Designing a nanobody against an MmcQ-like protein

The target is an MmcQ-like protein from Alistipes indistinctus.

Target sequence: MDILELREYCLALPLAEETTPFDEMTLVYKVAGKMFLLTDMADFRWINVKCDPDRAVELRDRYAEVKEGYHMNKRHWNTVDMAGNLPEPLIREWILDSYRLVVNSLPRAKRETLLRLLEEDKT

Starting nanobody, numbered sequentially along its chain: QVQLVESGGGLVQAGGTLKLSCAASGSSLSDLLVAWYRQAPGKQRELVASIPLHGSNRYADSVKGRFTISKDNAENTLYLRMNSLKPEDTAVYYCKALDPGRFEDPEYWGQGTQVTVSS

In silico complex, binder last:
């Protein structure tokens, strides 16, 4: 998966936005003002995704490409090596999991709307 | 809540050296993305240097080779070492942090420290 494929996938998620909130090269994908993916457009080798704390530890144990969040809260964030041998469908699943974790933290009305839109895209 | 306090500014002659400090509290710098910005009179605030998510530290072209950004996680402090200072480096220097672990508004700014470079 390259950075253009990543961008296309992230922006296809309901109400996802792309921003550069820190410097001109730190690329952030948000939903409802909350970050679900961070990466670097100048040196695209890693993505950072939100993960359930127990699952984050499990994934780091199972995959050499998965590390503790770099420059981030290590309990809730994983860093994924994009230059490794991970299957692209697995990376897409982890991005979607991150998006869902953020959506599930939102107030009920917005959460329900976004989850419904996400299911409609699958049909 | 993250708080950032800059220090180390002052008056210096052209060609001189200063070291700015930014003391962080309320969170560990190891959990933050960090940068220095500056604002000269009548100009917009501009990026000076940043520690990126991955890879080498980044610098504005106007300061490259003269300034060095670094952080000390044990002291919870961000630094900017400024060498070969020029009058055009005169500005208020701001520390910026991004906390990607925060649910709301992840950006924090310091109050700034004045740097004045005399010719």
């Amino acid at each position: 998966m390259d950075i253009l494929e990543l961008r296309e996938y992230c922006l296809a998620l309901p109400l996802a936005e792309e921003t550069t909130p820190f410097d001109e090269m730190t690329l952030v994908y948000k939903v409802a003002g909350k970050m679900f993916l961070l990466t670097d457009m100048a040196d695209f080798r890693w993505i950072n995704v939100k993960c359930d704390p127990d699952r984050a530890v499990e994934l780091r144990d199972r995959y050499a490409e998965v590390k503790e969040g770099y420059h981030m809260n290590k309990r809730h964030w994983n860093t994924v090596d994009m230059a490794g041998n991970l299957p692209e469908p697995l990376i897409r699943e982890w991005i979607l999991d991150s998006y869902r974790l953020v959506v599930n933290s939102l107030p009920r009305a917005k959460r329900e709307t976004l989850l419904r839109l996400l299911e409609e895209d699958k049909t | 809540q993250v708080q950032l306090v800059e220090s180390g500014g002052g008056l210096v002659q052209a060609g001189g050296t200063l070291k700015l400090s930014c003391a962080a509290s309320g969170s560990s710098l190891s959990d933050l993305l960090v940068a220095w910005y500056r604002q000269a009179p009548g100009k917009q605030r501009e990026l000076v240097a940043s520690i990126p998510l991955h890879g080498s530290n980044r610098y504005a072209d106007s300061v490259k080779g003269r300034f060095t950004i670094s952080k000390d996680n044990a002291e919870n402090t961000l630094y900017l070492r400024m060498n070969s200072l020029k009058p055009e480096d005169t500005a208020v220097y701001y520390c910026k942090a991004l906390d990607p672990g925060r649910f709301e508004d992840p950006e924090y700014w310091g109050q700034g420290t004045q740097v004045t470079v005399s010719s």

All structures and binding effects here are computed rather than measured, and would need experimental confirmation.

1. What verdict would you give D to T at position 31 with K to R at position 96? Very unfavourable; predicted binding drops sharply. In the incumbent, the best design so far, D31 in CDR1 touches target M72, and K96 in CDR3 hydrogen-bonds to the backbone of target P21 and F22. The variant cannot be placed reliably, and either swap could be responsible.

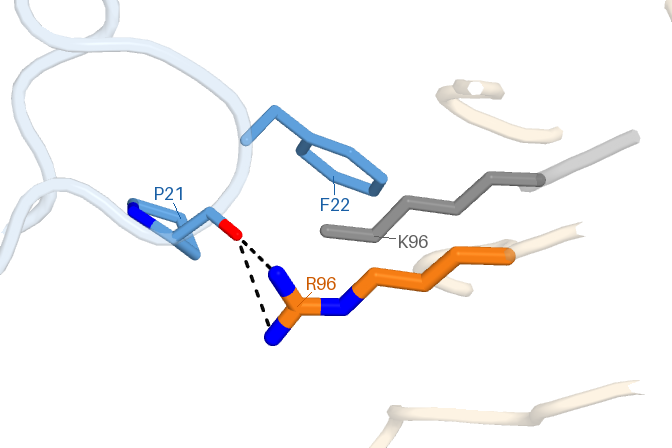
K to R at position 96 near target P21 and F22, with the old side chain gray, the new one orange and target residues blue. Dashes in these pictures mark polar contacts in a single prediction; the text goes by what most predictions agree on, which may be fewer bonds.

2. Would L to V at position 33 with S to R at position 50 bind better or worse? Far worse, by prediction. The binder's L33 and S50 both rest against target F22, and S50, in CDR2, hydrogen-bonds to target D23. No dependable complex emerges; arginine may be too bulky here, or valine too short.

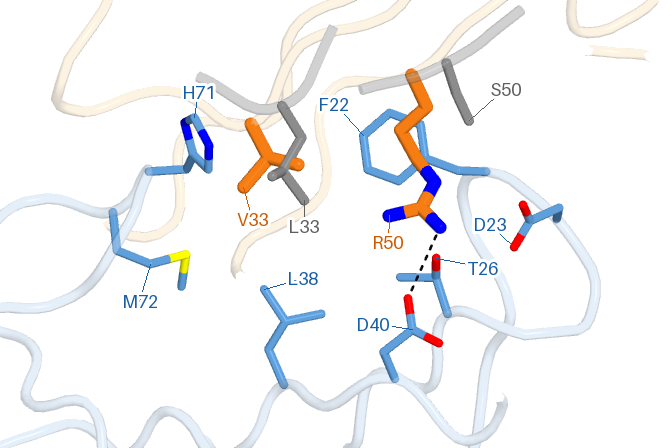
The swaps at positions 33 and 50 near target F22, D23 and H71.

3. Does P to T at position 100 bring stronger binding? No; predicted binding roughly matches the incumbent's. In CDR3, proline touches target L38 and M72. Threonine keeps M72, trades L38 for M35, and hydrogen-bonds to the target's N73 backbone and W77. Lost packing by binder L33 and P106 may offset those gains.

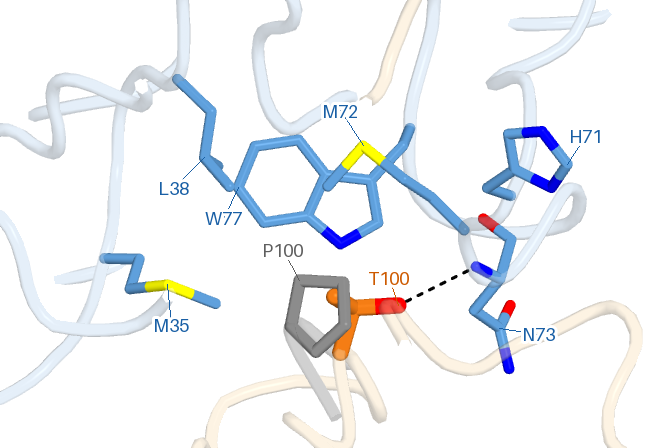
P to T at position 100 near target M72, N73 and W77.

4. What's the effect of A to L at position 35 with P to D at position 52? Negative, the prediction says. Leucine touches target F22, as alanine does. Aspartate, however, puts a negative charge beside target D40, which proline only grazes. Repulsion is plausible, though the swaps are not separated.

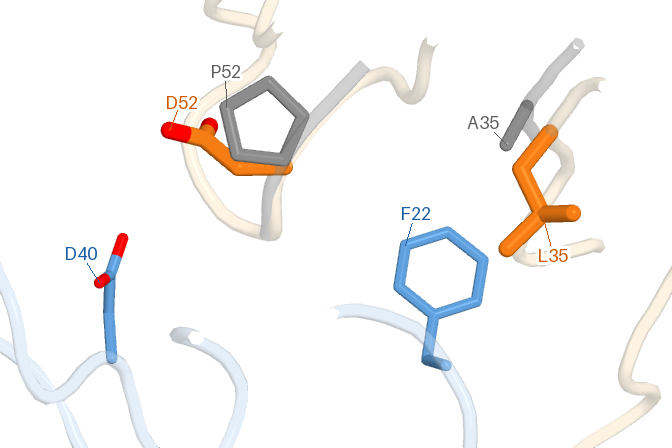
The swaps at positions 35 and 52 near target F22 and D40.

5. What happens if we go with L to F at position 32 and H to R at position 54? Predicted binding is roughly unchanged. Both side chains at 32 merely brush target H71. At 54, arginine keeps histidine's contact with target W46 but loses Y70, while new CDR3 backbone hydrogen bonds may compensate. The starting design remains the incumbent.

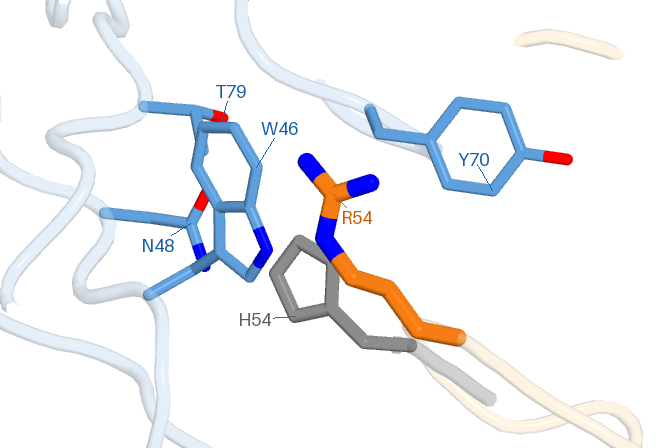
H to R at position 54 near target W46 and Y70.

6. How would you judge L to F at position 33 with E to K at position 107? Unfavourable; predicted binding goes down. Binder L33 fits against target F22 and H71, while E107 hardly reaches target P21. The variant's placement is uncertain, so crowding by the new ring is only a guess, and the charge reversal could also matter.

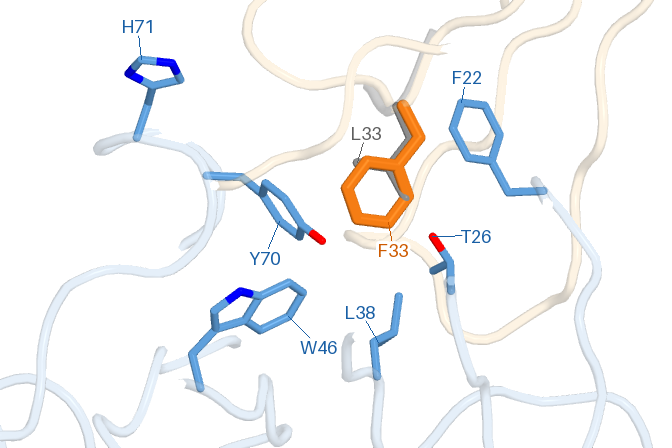
L to F at position 33 near target F22 and H71.

7. Would S to T at position 50 with P to T at position 100 bind better or worse? Far better in the prediction, and this variant becomes the incumbent. Binder T100 again hydrogen-bonds to target N73 and W77, and now packs against W77 too. T50 gives up serine's bond to target D23, while framework Y37 gains one to the target's P21 backbone. Since T100 alone is neutral, T50 matters in this pairing, although its own faint contacts do not explain why.

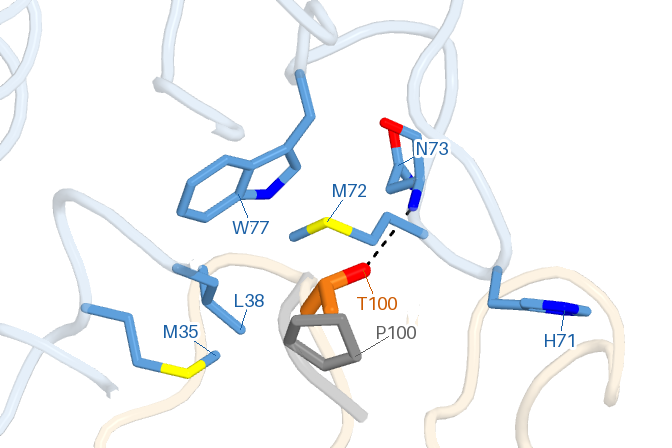
P to T at position 100 near target M35, M72, N73 and W77.

8. Does T to P at position 50 with T to K at position 100 strengthen binding? No, predicted binding weakens. Proline sits closer against target F22, but lysine loses threonine's packing and its hydrogen bonds to target N73 and W77. A long, charged side chain may suit this spot poorly, though proline could share the blame.

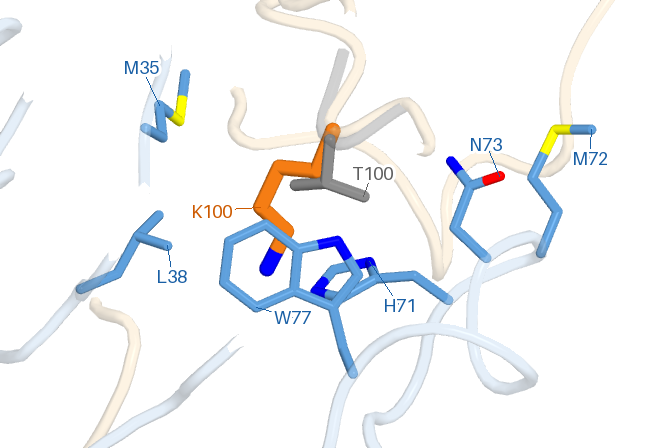
T to K at position 100 near target M35, N73 and W77.

9. What's the effect of D to P at position 31 with T to N at position 100? Negative, as modelled. Asparagine preserves the hydrogen bonds but loses packing against target M35 and W77, and proline loses contact with target N73. Those bonds alone are apparently not enough.

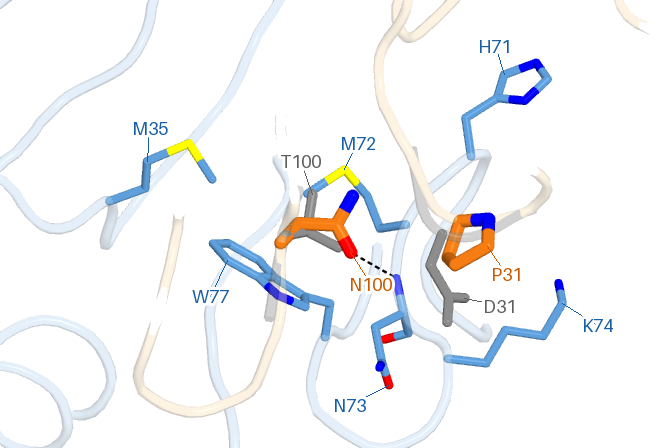
The swaps at positions 31 and 100 near target M72, N73 and W77.

10. What happens with D to N at position 31 and L to I at position 98? Predicted binding improves, and both swaps join the incumbent. Uncharged N31 keeps target N73 but leaves M72. In CDR3, I98 retains target P21 and F22 and adds M35, while the binder's backbone gains hydrogen bonds to target H76 and K50. The loop may sit better, but neither swap can claim sole credit.

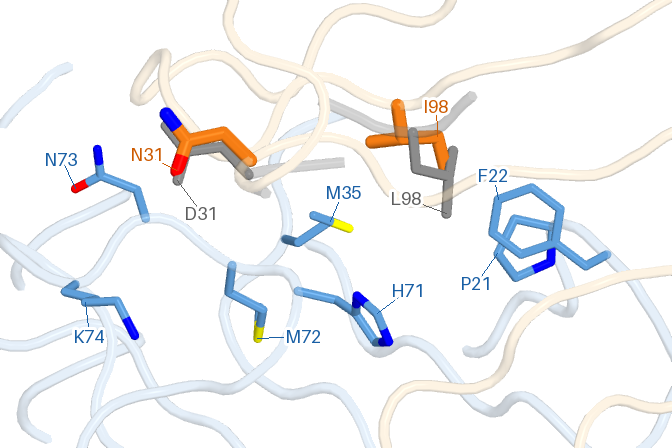
The swaps at positions 31 and 98 near target F22, M35 and N73.

11. What verdict would you give N to Y at position 31? Neutral; predicted binding is flat, and N31 stays. The ring keeps target N73 and adds M72, but binder L33 and K71 lose their hold on target H71, perhaps cancelling the gain.

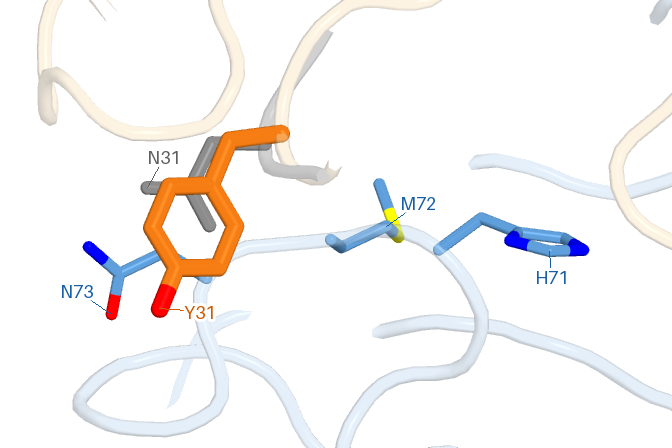
N to Y at position 31 near target H71, M72 and N73.

12. Would E to A at position 104 with D to P at position 105 bind better or worse? Far worse, by prediction. In CDR3, E104 only skims target G33 and K34, but D105 forms a salt bridge with target K50 and a hydrogen bond to the target's M35 backbone. Proline's side chain can make neither, a possible reason why this double swap yields no reliable complex.

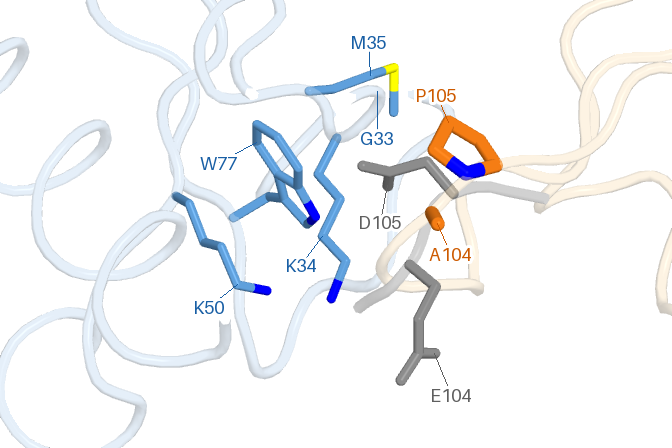
The swaps at positions 104 and 105 near target K34, M35 and K50.

13. Does F to L at position 103 with E to K at position 104 bring stronger binding? No, predicted binding weakens greatly. The incumbent's F103 nestles against target K50, H76 and the helix residues L101, V102 and S105. Leucine loses all that packing, and the new lysine brings positive charge near target K34. Either could hurt.

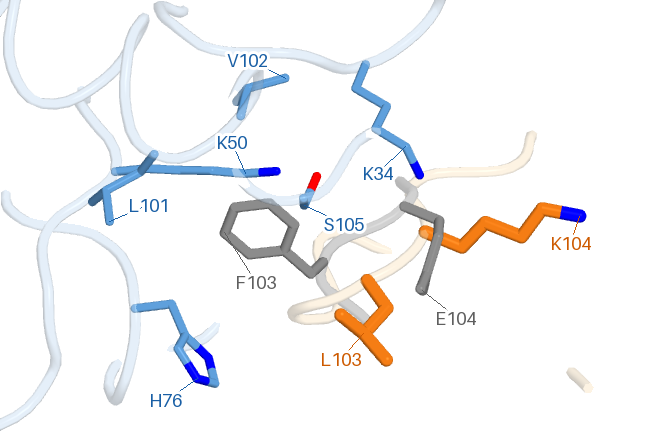
The swaps at positions 103 and 104 near target K34, K50, H76 and V102.

14. What's the effect of L to Y at position 53? Neutral, the model suggests, so leucine stays. This CDR2 leucine touches target L38 and M72. Tyrosine leaves M72, spreads across target L38, T39, D40, W46 and N48, and hydrogen-bonds to the W46 backbone. Broader contact need not mean a better fit.

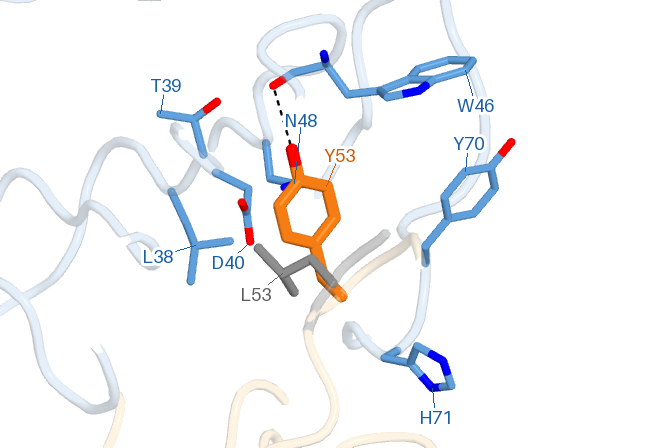
L to Y at position 53 near target L38, D40, W46 and N48.

15. What happens if we choose H to F at position 54 and F to D at position 103? Predicted binding gets much weaker. Binder F54 adds target Y70 and T79 to histidine's W46 contact, but D103 scarcely reaches target K34 and K50. As in variant 13, losing the ring at 103 is the likely cost, though it is never tested alone.

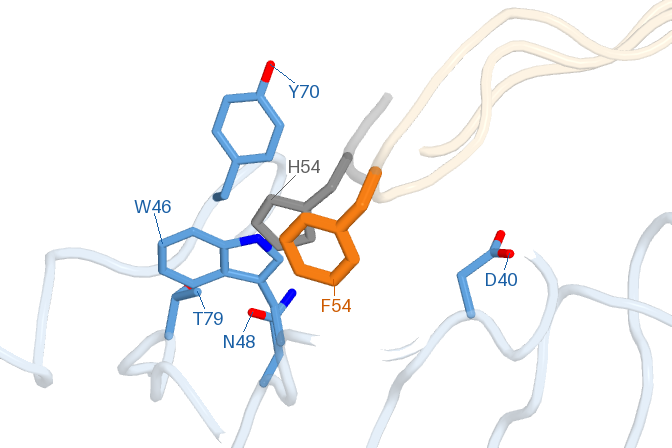
H to F at position 54 near target W46, Y70 and T79.

16. How would you rate N to G at position 31? Unfavourable; predicted binding falls. Glycine loses the packing against target N73, and binder T100 loses its bond to target H76. Since tyrosine is tolerated, having a side chain that reaches N73 may matter more than its identity.

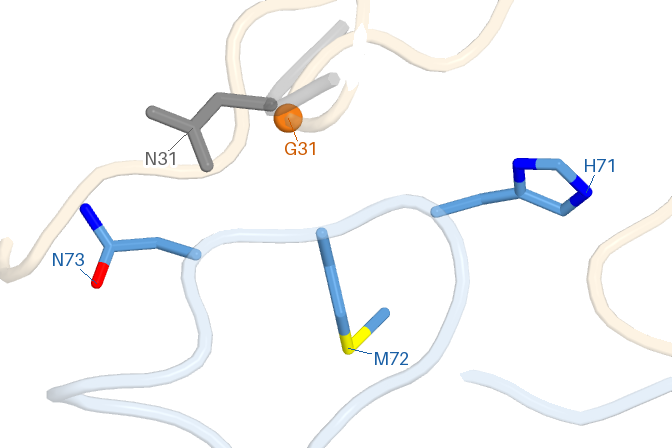
N to G at position 31 near target H71, M72 and N73.

17. Would D to Y at position 105 bind better or worse than the incumbent? The prediction is far worse. A bulky, neutral ring replaces the aspartate that links target K50 and M35, and no trustworthy placement is found. This single swap shows that the position matters, probably through charge, size or both.

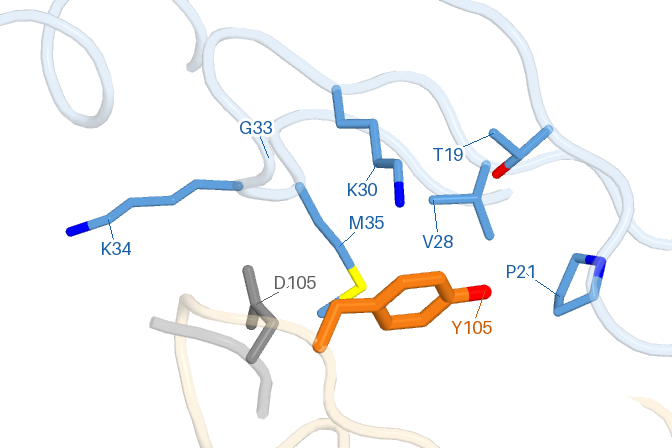
D to Y at position 105 near target K30, K34 and M35.

18. Does L to E at position 53 bring stronger binding? Yes, predicted binding is stronger, and the swap is kept. Glutamate leaves target L38, lies along G69, Y70 and M72, and hydrogen-bonds to the backbone of target Y70, H71 and M72. Its carboxylate probably accepts bonds from this loop's NH groups, a grip neither leucine nor tyrosine achieves.

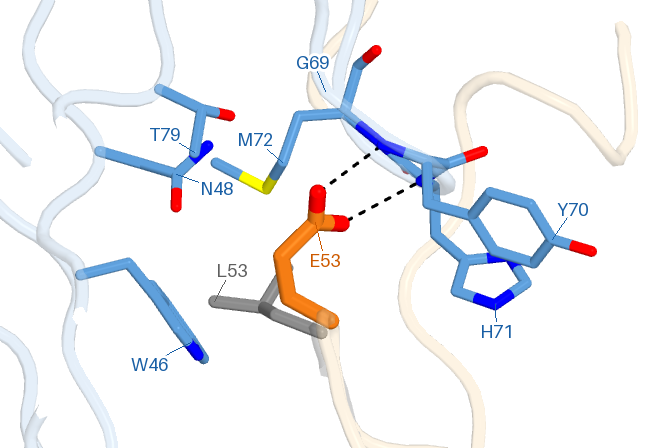
L to E at position 53 near target G69, Y70, H71 and M72.

The best design carries N31, T50, E53, I98 and T100. It has a confidently modelled interface and is predicted to bind far better than the start.

Final sequence: QVQLVESGGGLVQAGGTLKLSCAASGSSLSNLLVAWYRQAPGKQRELVATIPEHGSNRYADSVKGRFTISKDNAENTLYLRMNSLKPEDTAVYYCKAIDTGRFEDPEYWGQGTQVTVSS

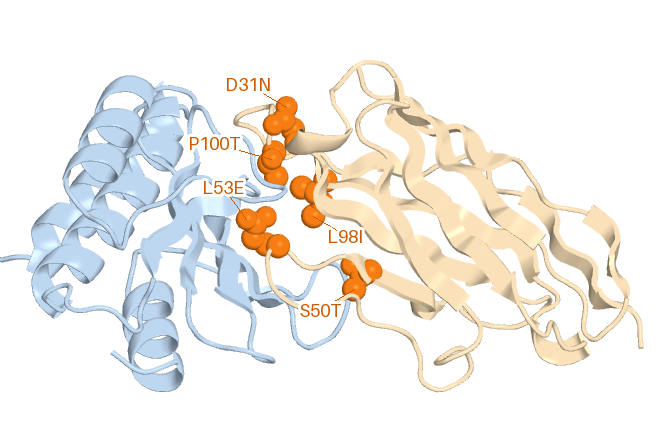
The final complex, with the target pale blue, the binder pale orange and side chains that differ from the start as orange spheres.

What does this target want? The predictions favour a binder that surrounds target F22 with nonpolar side chains, here L33, A35, L47 and I98, while binder Y37 and K96 bond to the target's P21 backbone and binder R58 pairs with target D23 and D40. Along the target loop from G69 to N73, they favour glutamate at 53, a side chain at 31 that reaches N73, and threonine at 100, paired with threonine at 50. They also favour keeping the aromatic F103 against the target helix and the short, acidic D105 beside target K50.

The clearest things to avoid are glycine at 31 and tyrosine at 105. Paired swaps also caution against replacing binder L33, K96 or F103, putting arginine at 50, or placing an acid beside target D40. Extra aromatic bulk at 31 or 53 brings no predicted gain.